The target is a YraN family protein from Brevundimonas, and the sequence shown may be one domain of it. The binder is a minibinder of 65 residues: two helices joined by a loop rich in aspartate.

Target sequence: MRCPPDHLPEPRAAQRAARSRKGLNARKQGHQGEWLAALYLMAKGYQILGFRLKTPQAEIDLLARKGSILAVVEVKRRQSPELALMALSSDQQERLLNAGNRIVRTRPSLQKLEPRLDLIALSPGRLPRHLKGLTTTQGTAF

Starting design: MDAIDAFFDAFKSFMDDLYKRNSNWDLDDDDDDDRLDEILKRNIEETRRMRLYIRLFLRRLLRRD

Predicted structure:
Amino acid sequence: MRCPPDHLPEPRAAQRAARSRKGLNARKQGHQGEWLAALYLMAKGYQILGFRLKTPQAEIDLLARKGSILAVVEVKRRQSPELALMALSSDQQERLLNAGNRIVRTRPSLQKLEPRLDLIALSPGRLPRHLKGLTTTQGTAF
Amino acid sequence: MDAIDAFFDAFKSFMDDLYKRNSNWDLDDDDDDDRLDEILKRNIEETRRMRLYIRLFLRRLLRRD
């Protein structure tokens, strides 16, 4: 390996700054979608109870509350809301709803809330689309 | 100072604080139910304050000169 070249910090600092900026931009894009979804929910009257929560059943992008509803919210970035909905598999839907059910069963301050699985679809050039009440039983009786 | 920049800074701080508080849910200790309930109460209160701030900020924008 070469000696530490303190006498040439400017070119390496510029290169490190450029590479760090690319890495930061990638992380920003991943976080900015979820932040937009959180802001959108709060404008609609939701309280944000959690962000990127790790549970034994699933990782929850956003956990939010409005009235008696506990919304377990998945955020998907796709070219259209239809593609975002198609990207949310039935297995993921089941795990997310199971996570919400466990949260209400195990948290005294949340016991009276009804868990609901929601999707926020983020598509280029469109406002967020909030799809409420996705169900693993296809939105009908068992 | 630009009101839009101030709002964005406040919202960023709110999201960062929310994330930091929620990292305690990564602990393996299921016996910390009281601590988790306090975190949830704090998140509820801070969200209420931010929602009020959002409402006031939007009212200011809609009432522009």
């Amino acid at each position: 390996m070469r000696c530490p070249p303190d006498h040439l910090p400017e070119p390496r600092a510029a290169q490190r700054a450029a590479r760090s900026r690319k890495g930061l931009n990638a992380r920003k894009q991943g976080h900015q979608g979820e932040w937009l979804a959180a802001l959108y929910l709060m404008a609609k009257g939701y309280q944000i109870l959690g962000f990127r929560l790790k549970t034994p059943q699933a990782e929850i992008d956003l956990l939010a509350r409005k009235g008696s509803i506990l919304a377990v919210v998945e955020v998907k970035r796709r070219q259209s809301p239809e593609l975002a909905l198609m990207a949310l598999s039935s297995d993921q839907q089941e795990r997310l709803l199971n996570a919400g059910n466990r949260i209400v069963r195990t948290r005294p301050s949340l016991q009276k809330l009804e868990p609901r699985l929601d999707l926020i679809a983020l598509s280029p050039g469109r406002l967020p689309r909030h799809l409420k009440g996705l169900t693993t039983t296809q939105g009908t009786a068992f | 100072m630009d009101a839009i920049d101030a709002f964005f800074d406040a919202f960023k701080s709110f999201m960062d604080d929310l994330y930091k508080r929620n990292s305690n849910w990564d602990l393996d200790d299921d016996d910390d139910d009281d601590r988790l309930d306090e975190i949830l109460k704090r998140n509820i209160e801070e969200t209420r304050r931010m929602r009020l701030y959002i409402r006031l900020f939007l009212r200011r924008l809609l009432r522009r000169d």

In the starting model, helix 1 lays a greasy stripe (Phe7, Phe11, Phe14, Met15 and Leu18) against the target's Trp35, Ala38, Leu39, Met42, Ile48 and Phe51. In the loop, the binder's Trp25 rests on the target's Leu53 and Leu63, while Asp33 forms a salt bridge with the target's Arg107. Helix 2 runs along the target's Leu49 with Leu40, Asn43 and Ile44, then reaches Met42 with Thr47, Met50, Arg51 and Ile54.

Nothing described here has been made or tested in a laboratory: the structures are computed, and so are the effects on binding. Each round tries its substitutions on the current lead, the best design so far. When several arrive together, their separate effects cannot be told apart.

## Round 1: positions 44 and 47

The substitutions are isoleucine 44 to methionine and threonine 47 to tryptophan, both on helix 2. Ile44 packs against the target's Leu49. Thr47 touches the target's Met42 and Gln47, and its side chain hydrogen-bonds to the backbone of Ile48.

Together they likely make the binder a much looser one than the current lead, so the starting design stays. The model gives no trustworthy placement for either new side chain. One plausible reason is size: tryptophan is far bulkier than threonine and may not fit where the smaller residue sat.

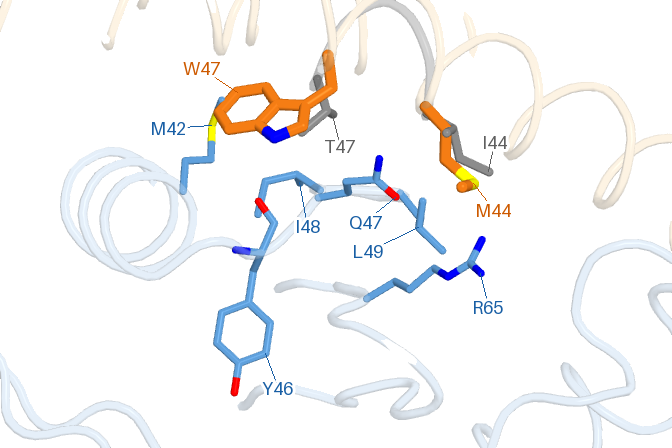
Close-up of threonine 47 to tryptophan and isoleucine 44 to methionine, with the old side chains in gray, the new ones in orange, and target residues including Met42, Gln47, Ile48 and Leu49 in blue. Here and below, any dashes link polar atoms that lie close in one sampled model; the description keeps to bonds found in a majority of the models.

## Round 2: positions 22, 47 and 54

Three substitutions come together: asparagine 22 to leucine in the loop, and threonine 47 to serine and isoleucine 54 to valine on helix 2. Asn22 packs on the target's Gly50 and Leu53, Thr47 makes the contacts described above, and Ile54 sits on the target's Leu39 and Met42.

The trio is predicted to weaken binding to the target, and the lead is unchanged. The new side chains cannot be placed reliably, so the contacts explain little. Valine's smaller greasy surface at position 54 may contribute.

## Round 3: positions 44 and 54

Here isoleucine 44 and isoleucine 54 both become valine. The first packs on the target's Leu49, the second on its Leu39 and Met42.

Predicted binding after this pair is worse than that of the current lead, which stays in place. Val44 still packs on Leu49, but Val54 holds no lasting contact with the target. Valine is one carbon shorter than isoleucine, and that lost reach may matter at position 54.

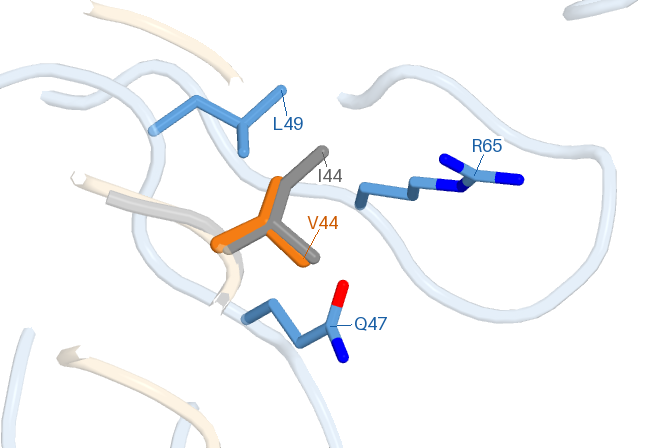
Close-up of isoleucine 44 to valine, with the target's Gln47, Leu49 and Arg65.

## Round 4: positions 7, 33 and 44

The substitutions are phenylalanine 7 to serine on helix 1, aspartate 33 to asparagine in the loop, and isoleucine 44 to valine on helix 2. Phe7 packs on the target's Leu39, Asp33 forms the salt bridge with Arg107, and Ile44 packs on Leu49.

By the model's reckoning, this variant is a weaker binder than the current lead, and it is set aside. None of the three new residues has a dependable position. A likely contributor is serine 7, which is small and polar where a large aromatic ring had covered a leucine.

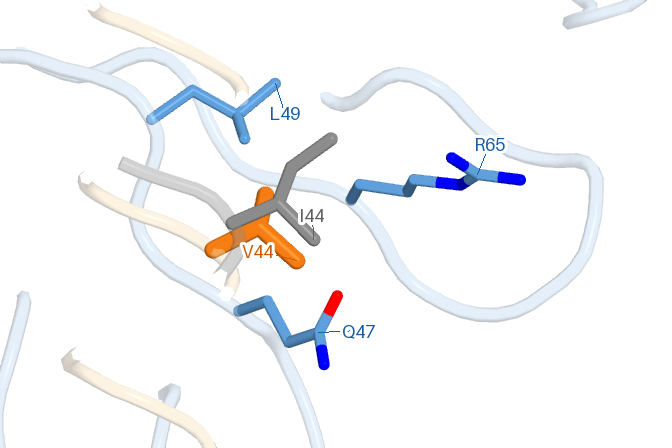
Close-up of isoleucine 44 to valine, as made in this round, with the target's Gln47, Leu49 and Arg65.

## Round 5: positions 15, 22 and 37

Methionine 15 becomes aspartate on helix 1, asparagine 22 becomes serine in the loop, and aspartate 37 becomes glutamate near the start of helix 2. Met15 nestles among the target's Trp35, Ala38 and Phe51. Asn22 packs on Gly50 and Leu53, and Asp37 only grazes Arg107, Pro108 and Ser109.

If the binder is given these three substitutions, it will likely bind the target much worse. The lead does not change. The new contacts are too uncertain to read, but aspartate 15 offers a probable reason: it puts a negative charge where the target's surroundings are mostly greasy.

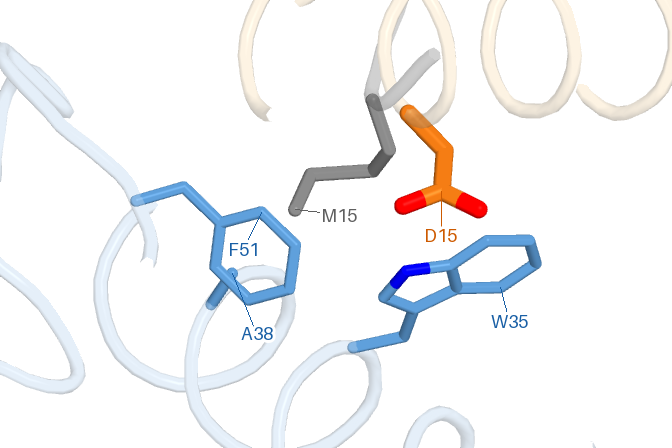
Close-up of methionine 15 to aspartate, facing the target's Trp35, Ala38 and Phe51.

## Round 6: positions 37 and 47

This round pairs aspartate 37 to glycine with threonine 47 to serine, both on helix 2. Asp37 makes only light contact with the target's Arg107, Pro108 and Ser109; Thr47 packs on Met42 and Gln47 and hydrogen-bonds to the backbone of Ile48.

The pair likely makes the binder neither noticeably tighter nor looser than the current lead, and it is not carried forward. Gly37 brushes Arg107 alone, and the binder's Leu40 loses its packing on the target's Leu110. Ser47 leaves Met42 but packs on Gln47 and Ile48 and keeps the hydrogen bond, presumably because serine, like threonine, carries a hydroxyl.

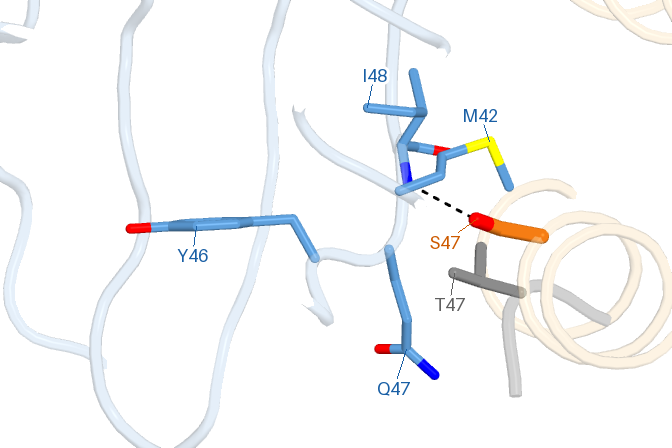
Close-up of threonine 47 to serine, near the target's Met42, Tyr46, Gln47 and Ile48.

## Round 7: positions 11 and 37

Phenylalanine 11 becomes isoleucine on helix 1, and aspartate 37 becomes proline on helix 2. Phe11 spans the target's Trp35, Ala38, Leu39 and Met42, while Asp37 has only its light contacts around Arg107.

The two substitutions are predicted to weaken binding to the target, so the lead stands. The binder shifts in its modelled position. Ile11 keeps only Leu39, and Thr47 loses its hydrogen bond to Ile48. Pro37 does pack on Ser109, and the backbones of the binder's Asn22 and Asn24 gain hydrogen bonds with that of the target's Phe51. Isoleucine, smaller and not aromatic, probably covers less of the target than phenylalanine.

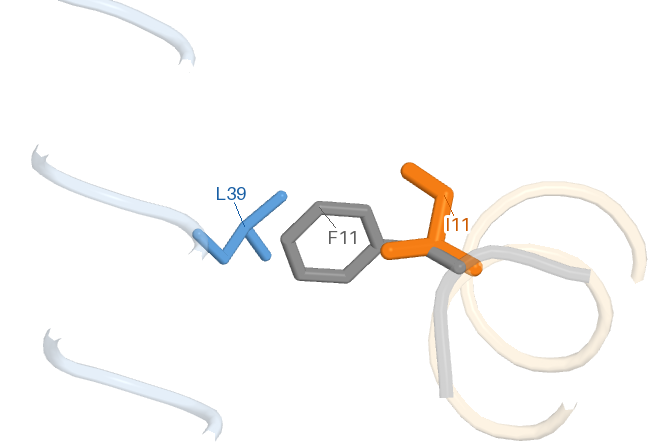
Close-up of phenylalanine 11 to isoleucine, with the target's Leu39.

## Round 8: positions 19, 37 and 48

The substitutions are tyrosine 19 to glutamate at the end of helix 1, and aspartate 37 to glutamate and arginine 48 to lysine on helix 2. Tyr19 packs on the target's Phe51 and Arg52, Asp37 makes its light contacts, and Arg48 just grazes Gln47.

Predicted binding after these changes is better than that of the current lead, and all three are carried forward. Glu37 now packs on the target's Pro108 and hydrogen-bonds to Ser109. Glu19 keeps Phe51, and Lys48 behaves much like the arginine. Glutamate is one carbon longer than aspartate, which may be what lets position 37 reach its new partners.

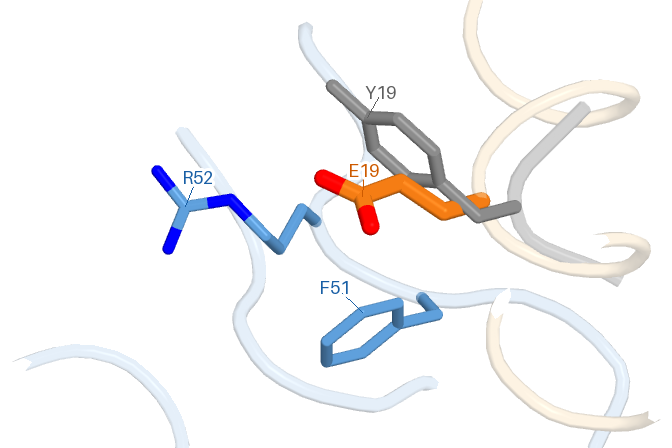
Close-up of tyrosine 19 to glutamate, by the target's Phe51 and Arg52.

## Round 9: positions 7 and 36

Phenylalanine 7 becomes threonine on helix 1, and leucine 36 becomes phenylalanine on helix 2. In the current lead, Phe7 touches the target's Leu39 only lightly, and Leu36 packs on Arg107.

By the model's reckoning, this variant is a weaker binder than the current lead and goes no further. Thr7 finds no steady contact. Phe36 keeps Arg107 and adds Leu110, and the binder's Asp28 gains Pro56, but Glu37 loses Pro108. The smaller, more polar threonine may simply offer too little greasy surface at position 7.

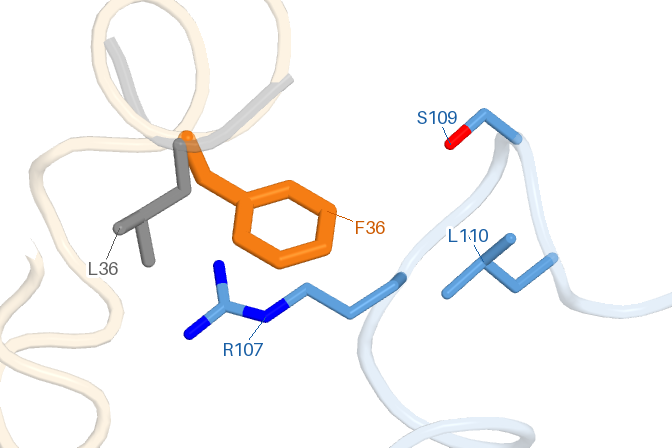
Close-up of leucine 36 to phenylalanine, with the target's Arg107, Ser109 and Leu110.

## Round 10: positions 12, 43 and 50

Three substitutions arrive together: lysine 12 to glutamine on helix 1, and asparagine 43 to tryptophan and methionine 50 to phenylalanine on helix 2. Lys12 packs on the target's Trp35, and Met50 on its Met42. Asn43 packs on Leu49 and hydrogen-bonds to its backbone.

If the binder is given this trio, it will likely bind the target far worse, so the lead is kept. No new side chain settles into a position worth interpreting. Tryptophan 43 is a reasonable suspect, since it swaps a compact amide for a large ring.

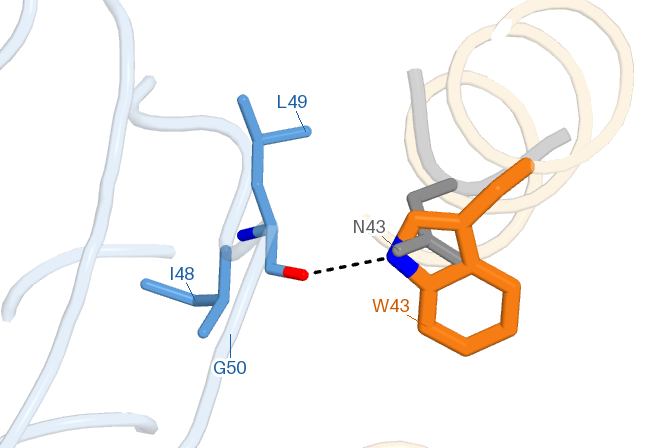
Close-up of asparagine 43 to tryptophan, against the target's Ile48, Leu49 and Gly50.

## Round 11: positions 28 and 37

Aspartate 28 becomes valine in the loop, and glutamate 37 becomes tyrosine on helix 2. Asp28 lightly touches the target's Pro56; Glu37 packs on Pro108 and hydrogen-bonds to Ser109.

The pair likely makes a looser binder than the current lead, which remains. Val28 has no steady contact, and Tyr37 packs on Ser109 alone. Losing Glu37's hydrogen bond and its packing on Pro108 may account for part of the drop.

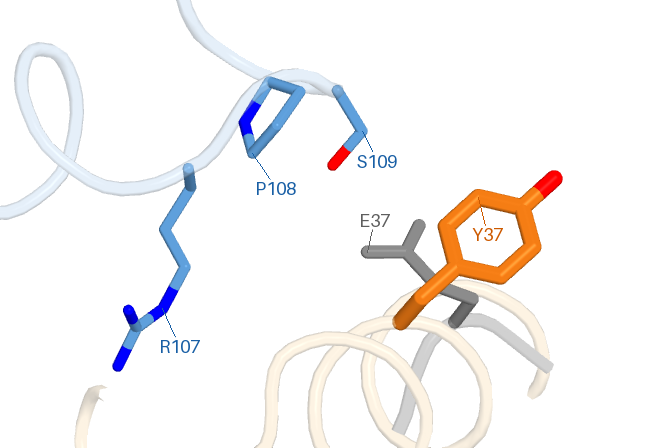
Close-up of glutamate 37 to tyrosine, next to the target's Arg107, Pro108 and Ser109.

## Round 12: positions 16, 19 and 54

The substitutions are aspartate 16 to phenylalanine and glutamate 19 to valine on helix 1, and isoleucine 54 to alanine on helix 2. Asp16 grazes the target's Trp35, Glu19 packs on Phe51, and Ile54 packs on Leu39 and Met42.

Together they are predicted to weaken binding to the target severely, and the lead is unchanged. The model is unsure where any of the new side chains goes. Alanine 54 may be part of the trouble, because it has little greasy surface to offer Leu39 and Met42.

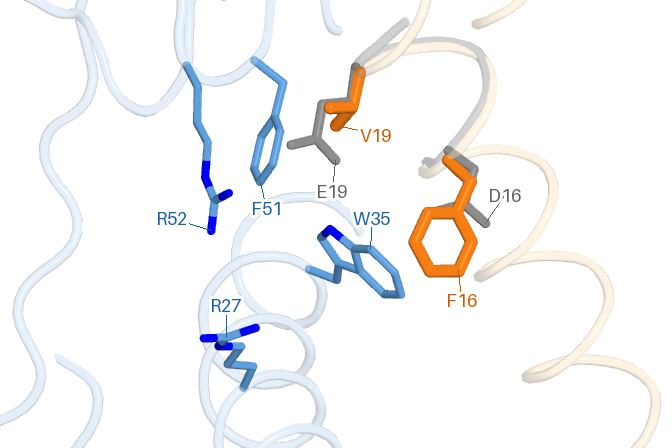
Close-up of glutamate 19 to valine and aspartate 16 to phenylalanine, with the target's Arg27, Trp35, Phe51 and Arg52.

## Round 13: positions 12 and 14

On helix 1, lysine 12 becomes asparagine and phenylalanine 14 becomes alanine. Lys12 packs on the target's Trp35, and Phe14 on its Met42.

Predicted binding after this pair is far worse than that of the current lead, so neither substitution is kept. Their contacts cannot be assigned with confidence. Alanine lacks the aromatic ring that covered Met42, which is a probable cause, though asparagine 12 may share the blame.

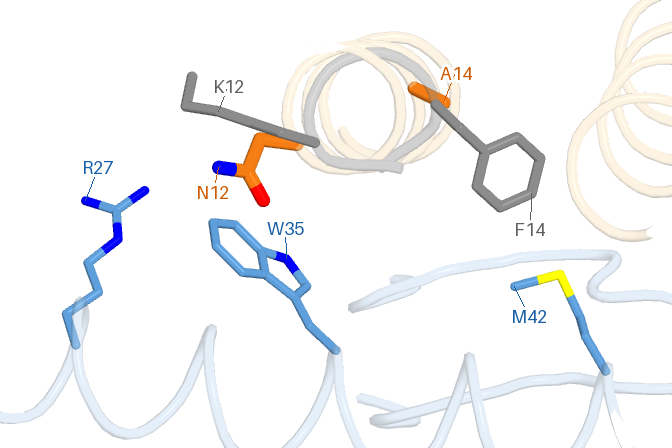
Close-up of lysine 12 to asparagine and phenylalanine 14 to alanine, around the target's Arg27, Trp35 and Met42.

## Round 14: positions 26 and 47

Aspartate 26 becomes lysine in the loop, and threonine 47 becomes serine on helix 2. Asp26 has no steady contact in the current lead. Thr47 packs on the target's Met42, Gln47 and Ile48 and hydrogen-bonds to the backbone of Ile48.

By the model's reckoning, this variant is a stronger binder than the current lead, and both substitutions are carried forward. Lys26 also lacks a steady contact. Ser47 keeps everything but Met42; elsewhere, the binder's Leu18 gains Gly50 while Phe11 loses Met42. These modest exchanges do not explain the gain.

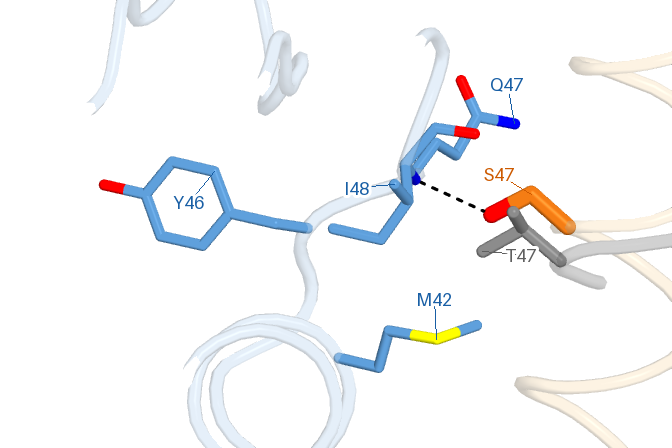
Close-up of threonine 47 to serine in this round's model, with the target's Met42, Tyr46, Gln47 and Ile48.

## Round 15: positions 50 and 51

Two neighbors on helix 2 change: methionine 50 to leucine and arginine 51 to glutamine. Met50 packs on the target's Met42, and Arg51 packs on Met42, Gly45 and Gln47.

If the binder is given both, it will likely bind the target better, and they join the lead. Leu50 still packs on Met42. Gln51 hydrogen-bonds to Gln47 and to the backbones of Met42 and Tyr46. Phe11 regains Met42 and Phe14 adds Ile48, though Asn22 loses Gly50 and Leu53. Glutamine's amide is well suited to hydrogen bonding, a likely part of the improvement.

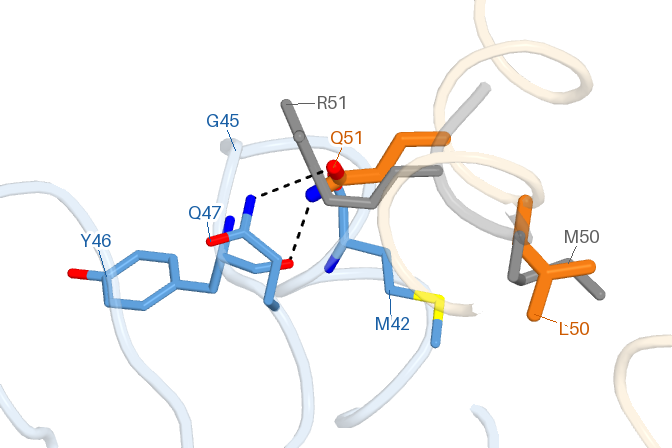
Close-up of arginine 51 to glutamine and methionine 50 to leucine, near the target's Met42, Gly45, Tyr46 and Gln47.

## Round 16: positions 25, 36 and 54

The substitutions are tryptophan 25 to tyrosine in the loop, and leucine 36 to histidine and isoleucine 54 to methionine on helix 2. Trp25 packs on the target's Leu53, Leu63 and Ile103, and its backbone pairs with that of Lys54. Leu36 packs on Arg107, and Ile54 on Ala43.

The trio likely makes a looser binder than the current lead, which holds its place. The binder shifts. Tyr25 now packs on Arg107, His36 adds a hydrogen bond to Arg107, and Met54 reaches Leu39, Met42 and Ala43. However, backbone hydrogen bonds from the loop to Lys54 and Arg102 disappear. Tyrosine, smaller and more polar than tryptophan, may suit the greasy site around Leu53 less well.

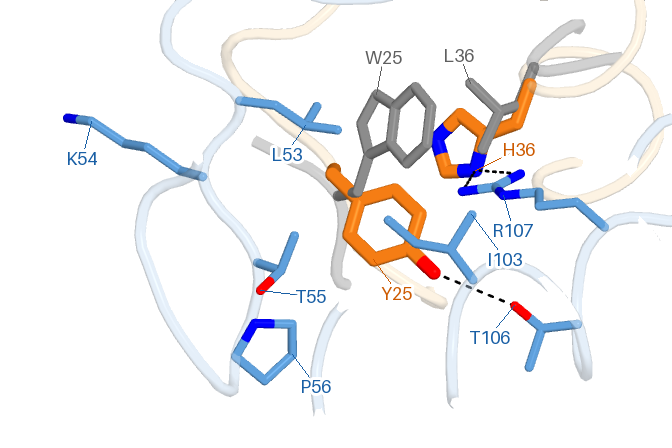
Close-up of tryptophan 25 to tyrosine and leucine 36 to histidine, with target residues including Leu53, Lys54, Ile103 and Arg107.

## Round 17: positions 19 and 36

Glutamate 19 becomes tryptophan on helix 1, and leucine 36 becomes glutamine on helix 2. Glu19 packs on the target's Phe51 and Arg52 and forms a salt bridge with Arg52; Leu36 packs on Arg107.

The pair is predicted to weaken binding to the target by a wide margin, so the lead stays. Trp19 packs on His31, Phe51 and Arg52, and Gln36 still packs on Arg107, so contact alone does not account for the fall. Tryptophan carries no charge, and losing the salt bridge is a plausible factor.

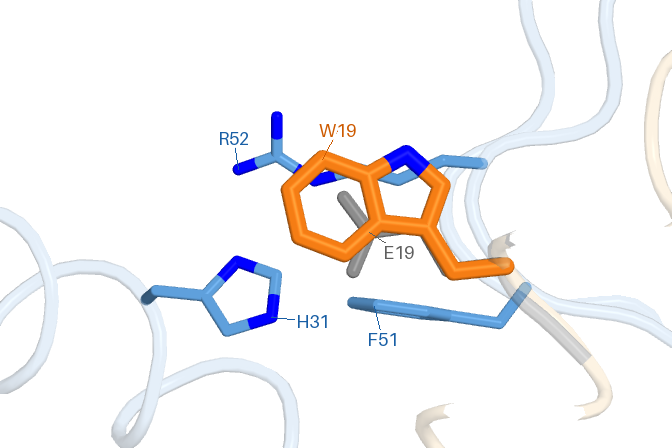
Close-up of glutamate 19 to tryptophan, beside the target's His31, Phe51 and Arg52.

## Round 18: positions 32 and 44

Aspartate 32 becomes glutamate in the loop, and isoleucine 44 becomes threonine on helix 2. Asp32 grazes the target's Arg107, and Ile44 packs on Leu49 and Arg65.

Predicted binding after these substitutions is far worse than that of the current lead, and neither is kept. Glu32 has no steady contact, and Thr44 only skims Gln47 and Leu49. The loop also loses its backbone hydrogen bonds to Lys54 and Arg102. Threonine is more polar than isoleucine, probably a poorer match for Leu49.

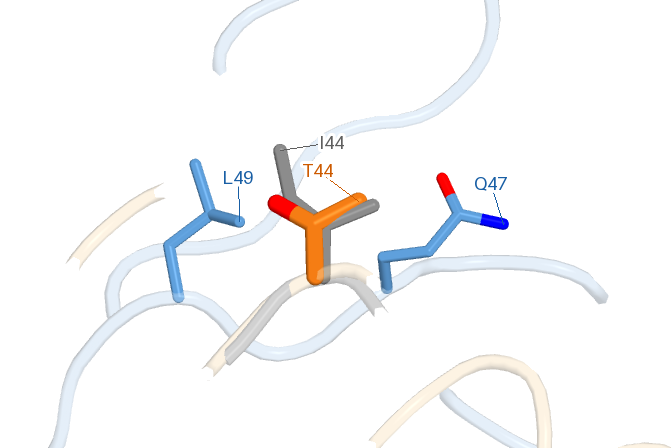
Close-up of isoleucine 44 to threonine, with the target's Gln47 and Leu49.

## Round 19: positions 18 and 25

Leucine 18 becomes methionine on helix 1, and tryptophan 25 becomes tyrosine in the loop. Leu18 packs on the target's Ile48, Gly50 and Phe51; Trp25 packs on Leu53, Leu63 and Ile103, with its backbone paired to Lys54.

By the model's reckoning, this variant is a much weaker binder than the current lead and is not adopted. Met18 keeps all three of its contacts, but Tyr25 has no steady one, and the binder shifts. Asn22 gains hydrogen bonds to the backbones of Phe51 and Arg52, while Phe14 loses Met42. Tyrosine's smaller, more polar side chain may again be the poorer fit at position 25.

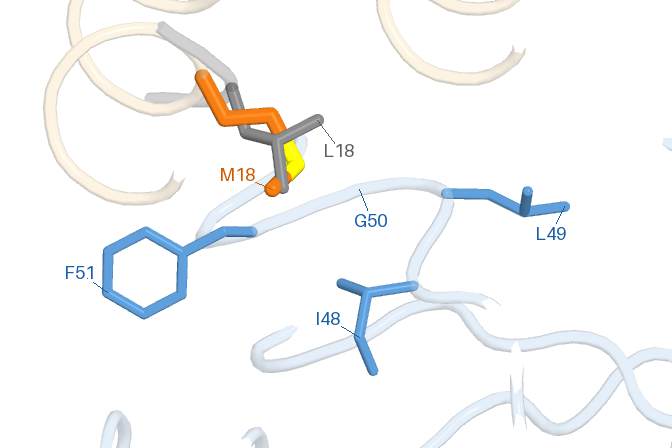
Close-up of leucine 18 to methionine, with the target's Ile48, Leu49, Gly50 and Phe51.

## The final design

The best design overall is the lead from round 15. It differs from the start by tyrosine 19 to glutamate, aspartate 26 to lysine, aspartate 37 to glutamate, threonine 47 to serine, arginine 48 to lysine, methionine 50 to leucine and arginine 51 to glutamine. It is predicted to bind far better than the starting design. In its model, Glu19 forms a salt bridge with the target's Arg52, and Glu37 forms one with Arg107.

Final design: MDAIDAFFDAFKSFMDDLEKRNSNWKLDDDDDDDRLEEILKRNIEESKRLQLYIRLFLRRLLRRD

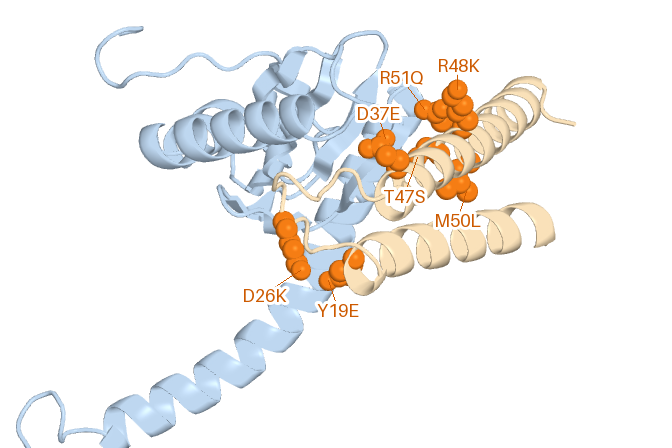
The whole final complex, with the target in pale blue, the binder in pale orange, and the side chains that differ from the start as orange spheres.

## What this target wants from a binder

Every round changed at least two residues, so these lessons are what the predictions favor, not proven effects of single positions.

On helix 1, the predictions favor a continuous greasy face. Phe7, Phe11, Phe14, Met15 and Leu18 cover the target's Trp35, Leu39, Met42, Ile48 and Phe51. Every variant that made one of them smaller, more polar or charged was predicted to be worse, as was the one with methionine at 18. Position 19, beside Arg52, favors an acid: valine and tryptophan both appeared in much weaker variants.

In the loop, Trp25 looks important over Leu53, Leu63 and Ile103, since both variants with tyrosine there lost ground.

On helix 2, glutamate suits position 37, near Arg107 and Ser109. Leu36 and Ile44 are best left alone, as every replacement tried came in a weaker variant. Asn43 offers a compact polar contact to the backbone of Leu49, and its one replacement, tryptophan, fared badly in company. Position 47 wants a small hydroxyl side chain. Serine there appeared in worse, equal and better variants, so its own effect is unclear, while tryptophan appeared only in a much weaker one. Leucine at 50 and glutamine at 51 arrived together in an improved design and share the credit. Ile54 lost out when replaced by valine, alanine or methionine, always alongside other changes.

Above all, avoid putting charge into the greasy stripe, shrinking its large side chains, or forcing bulky rings into the compact positions of helix 2.